An exposed β-strand edge asks a binder to satisfy backbone hydrogen bonds while also covering the greasy side chains beside it and accommodating the charges around them. This site on a DUF3850 domain-containing protein from Hyphomicrobiales posed all three problems for a 75-residue minibinder.

Target sequence: MGVTHDLKTLPVYFDAVERGEKTFEIRRDDRGFQKGDIVRLGRLHPDGGFCARGGGRTSFFGGAVSLERRISWILTGGQYGLEPGYVILALRPVTEAQP

Starting binder: SLKKIIAKFKEIFKDKIDDKTPIQASNEEKDNRTYALAYNPKTNLLLIAAFDKDGDVIKAASSKPSKELAKALLQ

In silico complex, binder last:
């Protein structure tokens, strides 16, 4: 049972993560991201709210088109041209380990 | 737009990036800021740039990451 962070994600970035082309998120360090945490990306709708599963819009994150990734590595800002107060979150597919 | 940002990123780093180097971007809406990054393993260069709401560059840097960071960037 780990911490899950819900992130609003513009369609172009969401779709790139979904396709496996985008393996990092760069965000303001505003919620205590930690290695091993889950990020749940919610696909924003251009007209506001989220893209709803089944079509249309919803204001409810739980009803949104979403995907999950695990944070495998974090780069804290103040280095390499990343400003203080920002982080780079390396994302990997969530792997379910079952005995 | 993301296309404009990618084009500007390529122009800024044209001598440090090849056509095969992936470029990734993320938007931080609270600050009206987009970051783009690329890592060239052939030269061990980490390229990061920040862009404002109009797609104009705020900051750009090229640097050699630590061995640990370079490994993470390749995973």
């Amino acid at each position: 049972m780990g911490v899950t962070h819900d992130l609003k994600t513009l369609p172009v970035y969401f779709d790139a993560v979904e396709r496996g082309e985008k393996t990092f998120e760069i965000r303001r360090d505003d919620r205590g991201f930690q290695k091993g945490d889950i990020v749940r990306l919610g696909r924003l709708h251009p007209d506001g709210g989220f893209c709803a599963r089944g079509g249309g819009r919803t204001s409810f994150f739980g009803g949104a088109v979403s995907l999950e990734r695990r944070i495998s590595w974090i780069l804290t800002g103040g280095q390499y041209g990343l400003e203080p107060g920002y982080v780079i979150l390396a994302l990997r597919p969530v792997t379910e380990a079952q005995p | 737009s993301l296309k404009k940002i990618i084009a500007k990123f390529k122009e800024i780093f044209k001598d440090k990036i090849d056509d095969k180097t992936p470029i990734q971007a993320s938007n931080e809406e609270k600050d009206n800021r987009t970051y783009a990054l690329a890592y060239n393993p052939k030269t061990n260069l980490l390229l990061i740039a920040a862009f404002d709401k109009d797609g104009d560059v705020i900051k750009a840097a090229s640097s050699k990451p630590s061995k640990e960071l370079a490994k993470a960037l390749l995973q």

Every structure here, like every gain, loss or neutral effect, was a computational estimate rather than a measurement.

The binder's first strand ran along target residues Lys22 to Arg28. Its second covered target Phe24 and Ile26, while later strands and the second helix gathered around target Tyr80 and Trp73. Each variant was made from and compared with the reference, the best design up to that point.

## Variant 1: Q24E/A72V

Q24E/A72V improved predicted binding and became the reference. Binder Glu24 kept the glutamine's hydrogen bonds to target Thr23 and Phe24 and lay more closely against both. In the second helix, Val72 reached target Phe24 as well as Trp73, plausibly filling space between the rings. This pair alone could not show which substitution helped.

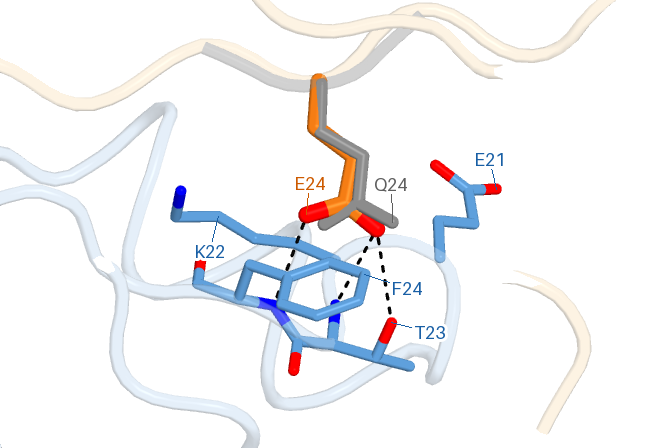
Q24E beside target Glu21, Lys22, Thr23 and Phe24, with the old side chain gray, the new one orange and target residues blue. These views use one predicted model apiece and draw its polar contacts as dashes; the text follows the consensus of the predictions, so the two can differ.

## Variant 2: A25L/L69A

A25L/L69A was a far poorer predicted binder. In the first strand, Leu25 merely repeated alanine's contacts with target Tyr13 and Lys22. Shortening helical Leu69 exchanged target Leu75 and Tyr80 for Trp73. Lost hydrophobic cover was a likely cost, though the bulkier Leu25 may have contributed.

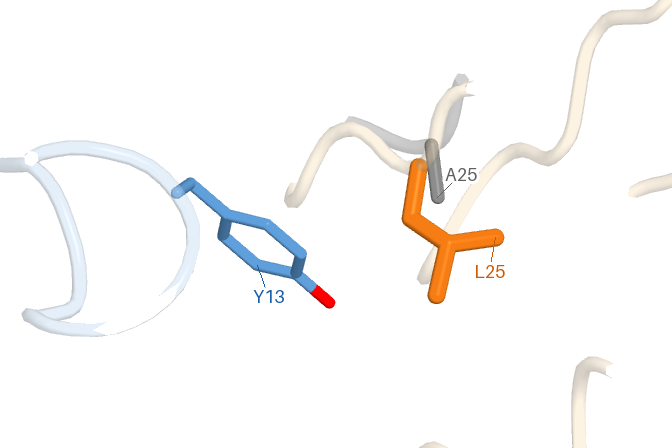
A25L beside target Tyr13.

## Variant 3: K30V

Predicted binding was sharply reduced by K30V. The binder's loop lysine had formed a salt bridge with target Asp30, whereas valine only rested against target Arg28. A nonpolar contact was apparently a poor replacement for the charge pair.

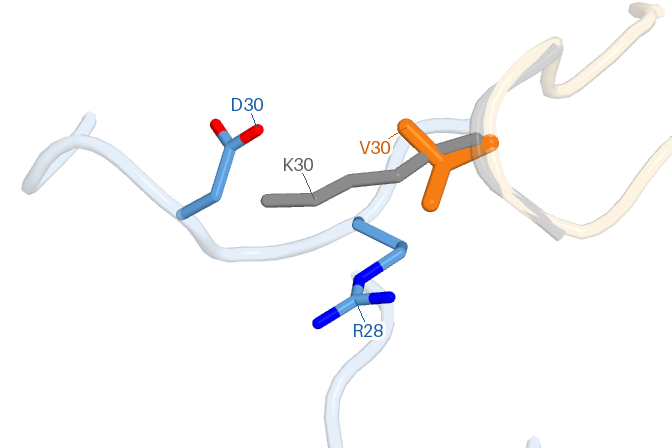
K30V with target Arg28 and Asp30.

## Variant 4: E68I

E68I was expected to hurt binding. Both side chains lay against target Trp73 from the second helix, so the contacts did not explain the loss. A β-branched residue may have fitted this helical position less comfortably.

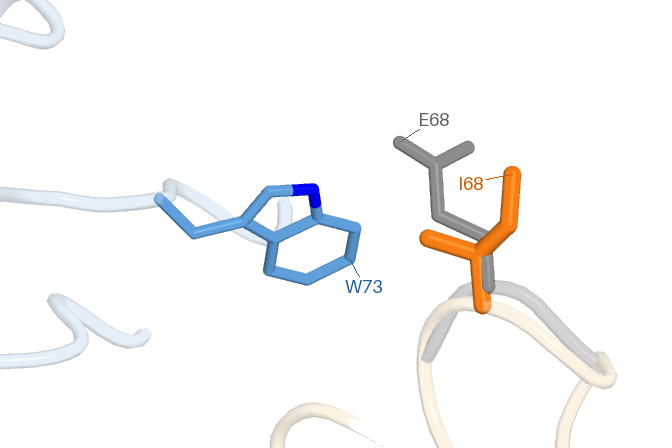
E68I next to target Trp73.

## Variant 5: E28R/Y35K

E28R/Y35K greatly reduced predicted binding. Binder Glu28 had hydrogen-bonded to the backbone of target Arg28. Its replacement paired with target Asp30 but brought positive charge close to target Arg27, Arg28 and Arg31, and binder Lys30 and Asp31 lost their salt bridges. On the second strand, Lys35 paired with target Glu83 but gave up target Leu82. Repulsion seemed a likely contributor, although neither substitution was tested alone.

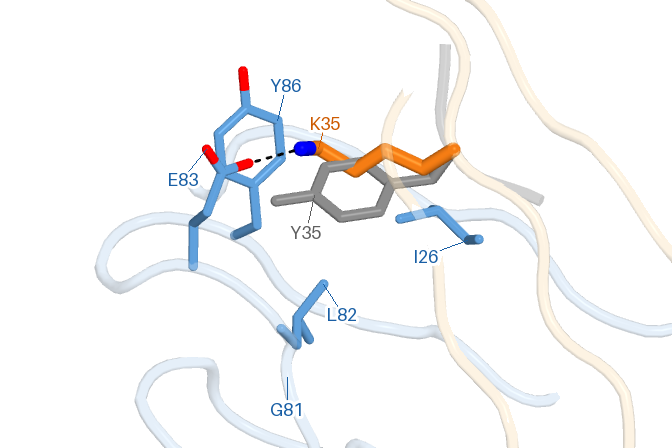
Y35K among target Ile26, Gly81, Leu82, Glu83 and Tyr86.

## Variant 6: L46K/K64V

L46K/K64V gave a much poorer predicted binder, which could not be placed reliably on the target. Leu46, on the third strand, had supported target Tyr80, while loop residue Lys64 only grazed it. Burying a charge there could have been costly, but the uncertain model left the cause open.

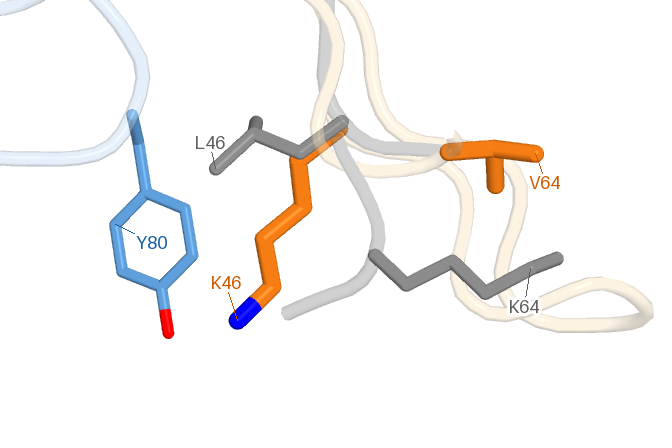
L46K/K64V near target Tyr80, with the variant overlaid on the reference's pose.

## Variant 7: E68M

With E68M, predicted binding was essentially unchanged, and the reference kept Glu68. Methionine preserved the contact with target Trp73. Like glutamate and unlike isoleucine, it is flexible and has no β-branch, suggesting that shape mattered more here than charge.

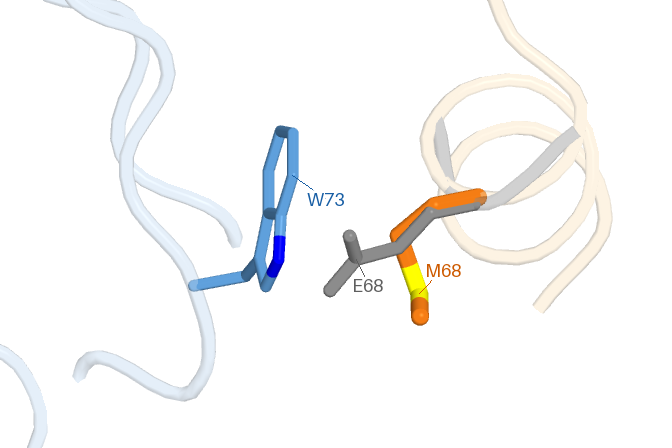
E68M next to target Trp73.

## Variant 8: D31G/A61V

D31G/A61V reduced predicted binding. Glycine removed the binder loop's salt bridge to target Arg28 and hydrogen bond to target Tyr86, and binder Lys30 lost its charge partner too. On the fourth strand, Val61 made fuller contact with target Tyr80 and Gly81, but this and other new contacts apparently did not make up for the loop's losses.

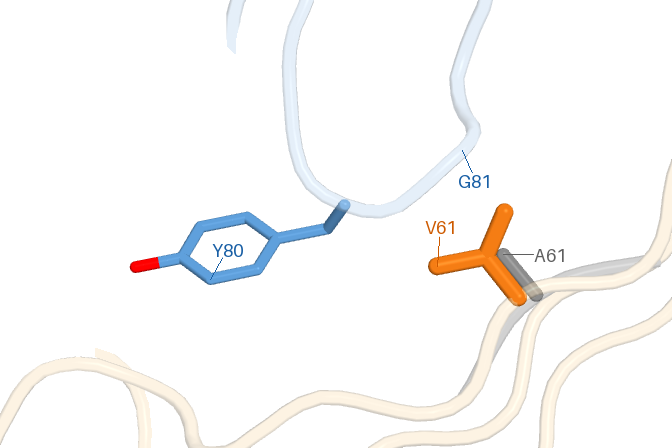
A61V beside target Tyr80 and Gly81.

## Variant 9: E24Q

The reversion E24Q was a better predicted binder and became the reference. Gln24 kept the hydrogen bonds to target Thr23 and Phe24 with less packing, while binder Tyr35 settled against target Glu83. These shifts offered no clear explanation, though a neutral amide may be cheaper to desolvate. With only A72V remaining, the earlier gain could be attributed to valine.

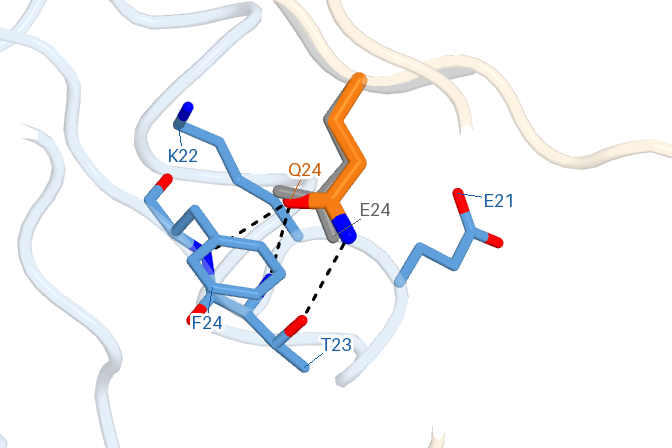
E24Q beside target Glu21, Lys22, Thr23 and Phe24.

## Variant 10: A50K/L69N

A50K/L69N was expected to hurt binding. On the third strand, Lys50 gained a salt bridge to target Glu83, but binder Tyr35 lost its hydrogen bond to that residue's backbone. Binder Asn69 replaced leucine's nonpolar contacts with target Trp73 and Tyr80 by hydrogen bonds. The new polar interactions seemed worth less than what they displaced.

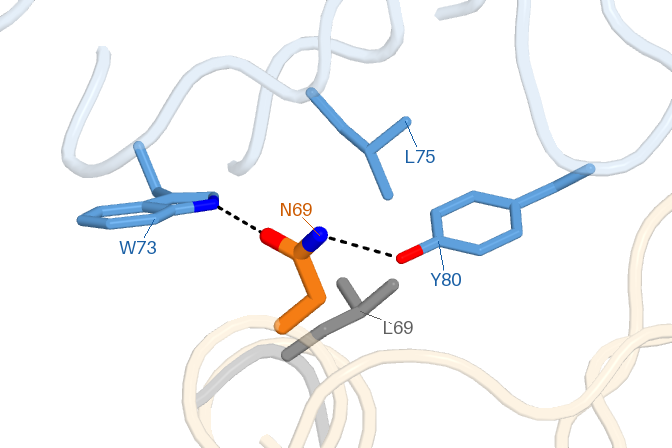
L69N among target Trp73, Leu75 and Tyr80.

## Variant 11: D31E

Predicted binding was reduced with D31E. The longer acid lost the salt bridge to target Arg28 and only brushed target Tyr86, while binder Lys30 parted from target Asp30. Since the charge was conserved, the loop probably depended on aspartate's exact reach.

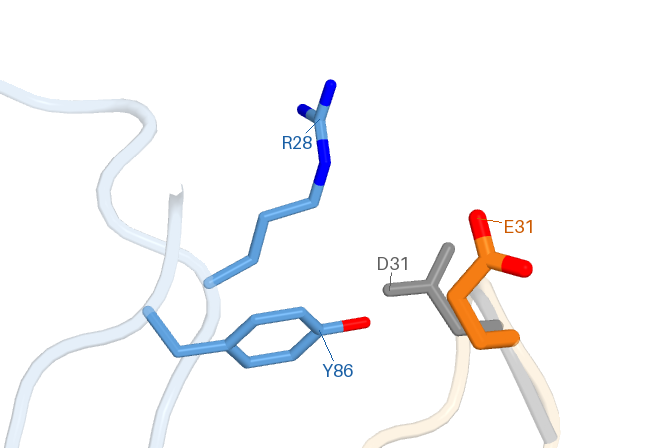
D31E with target Arg28 and Tyr86.

## Variant 12: P65L

P65L made a far poorer predicted binder. Leucine touched target Tyr80 more fully than proline had, but neighbouring binder Ser66 lost its backbone hydrogen bond to that tyrosine, and binder Tyr35 lost some contact with target Glu83. Proline's rigidity may have held the loop in position.

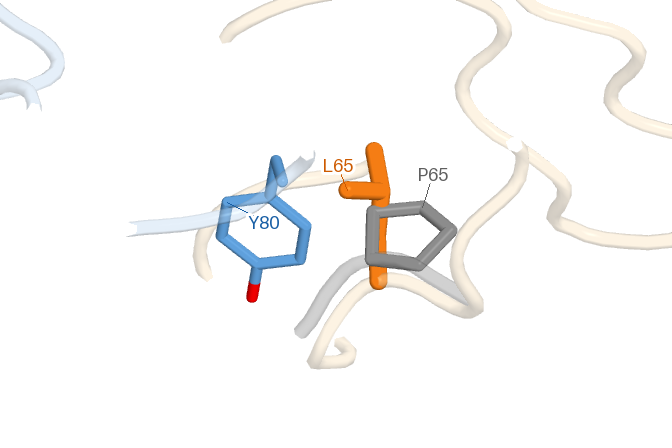
P65L beside target Tyr80.

## Variant 13: A50V

A50V reduced predicted binding. Alanine had scarcely reached target Glu83, and valine made no lasting target contact. Binder Asp31 nevertheless lost its salt bridge, and binder Tyr35 its bond to the target backbone, suggesting that the added bulk disturbed its neighbours.

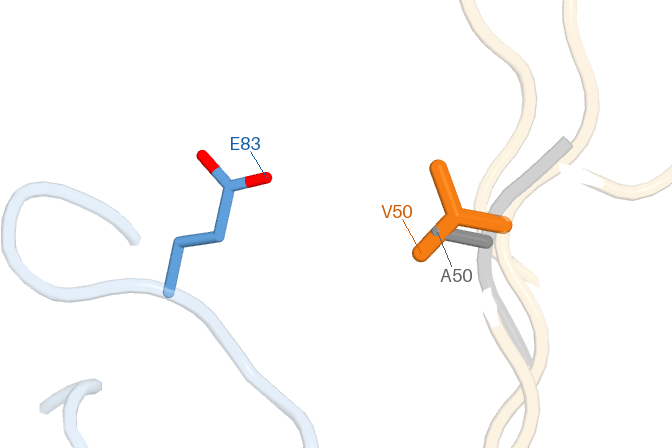
A50V near target Glu83.

## Variant 14: Q24L/V72L

Q24L/V72L was expected to hurt binding badly. Binder Leu24 lay against target Lys22 and Phe24 but lost the hydrogen bonds along the strand edge. Binder Leu72, though larger than valine, kept target Trp73 and lost target Phe24. Either loss could have mattered.

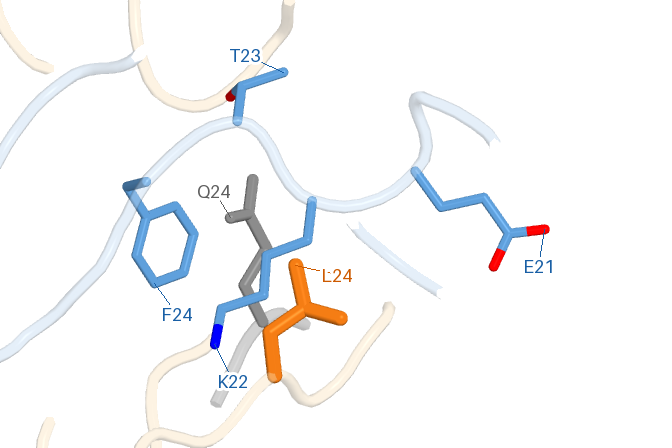
Q24L beside target Glu21, Lys22, Thr23 and Phe24.

## Variant 15: Y35R

Y35R left predicted binding about unchanged, so tyrosine stayed. Arginine still lay across target Ile26 and Tyr86 and formed a salt bridge with target Glu83. That pairing perhaps offset the loss of both the target Leu82 contact and binder Asp31's salt bridge.

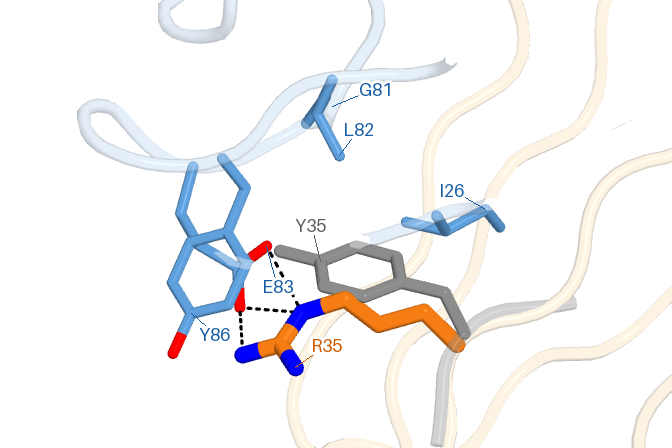
Y35R among target Ile26, Gly81, Leu82, Glu83 and Tyr86.

## Variant 16: T34Y/L69P

T34Y/L69P severely reduced predicted binding and yielded no trustworthy complex. Thr34, on the second strand, had only skimmed target Tyr13, whereas binder Leu69 had nestled among target Trp73, Leu75 and Tyr80. Proline could have both removed that packing and distorted the helix, though an effect of Tyr34 could not be excluded.

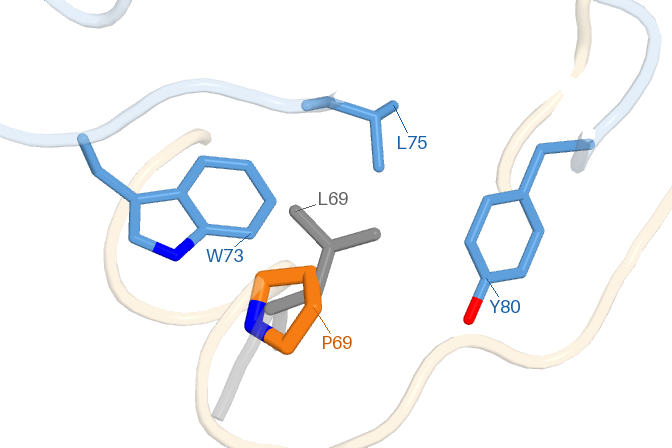
L69P with target Trp73, Leu75 and Tyr80.

## What the target favored

The best design was variant 9, a better predicted binder than the start, with a confidently modelled interface and A72V as its only substitution.

Final binder: SLKKIIAKFKEIFKDKIDDKTPIQASNEEKDNRTYALAYNPKTNLLLIAAFDKDGDVIKAASSKPSKELAKVLLQ

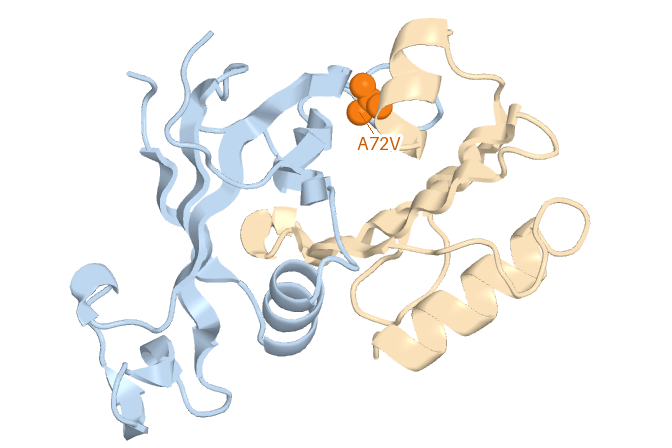
The final complex, with the target pale blue, the binder pale orange and the A72V side chain as orange spheres.

Along the target's strand edge, the predictions favored hydrogen bonding from binder residues 24 to 28, with glutamine preferred at 24. Beside it they favored nonpolar cover: binder Val72 across target Phe24 and Trp73, and probably binder Leu46 and Leu69 around target Tyr80, although those leucines were only changed in pairs. At the charged patch, binder Lys30 and Asp31 best matched target Asp30 and Arg28, respectively.

Binder position 35 accepted tyrosine or arginine, each combining packing with a polar tip for target Glu83, and position 68 accepted glutamate or methionine. The predictions argued against β-branching at 68, extra bulk at 50, leucine in place of Pro65 and, less certainly, positive charge at binder position 28 beside the target's arginines.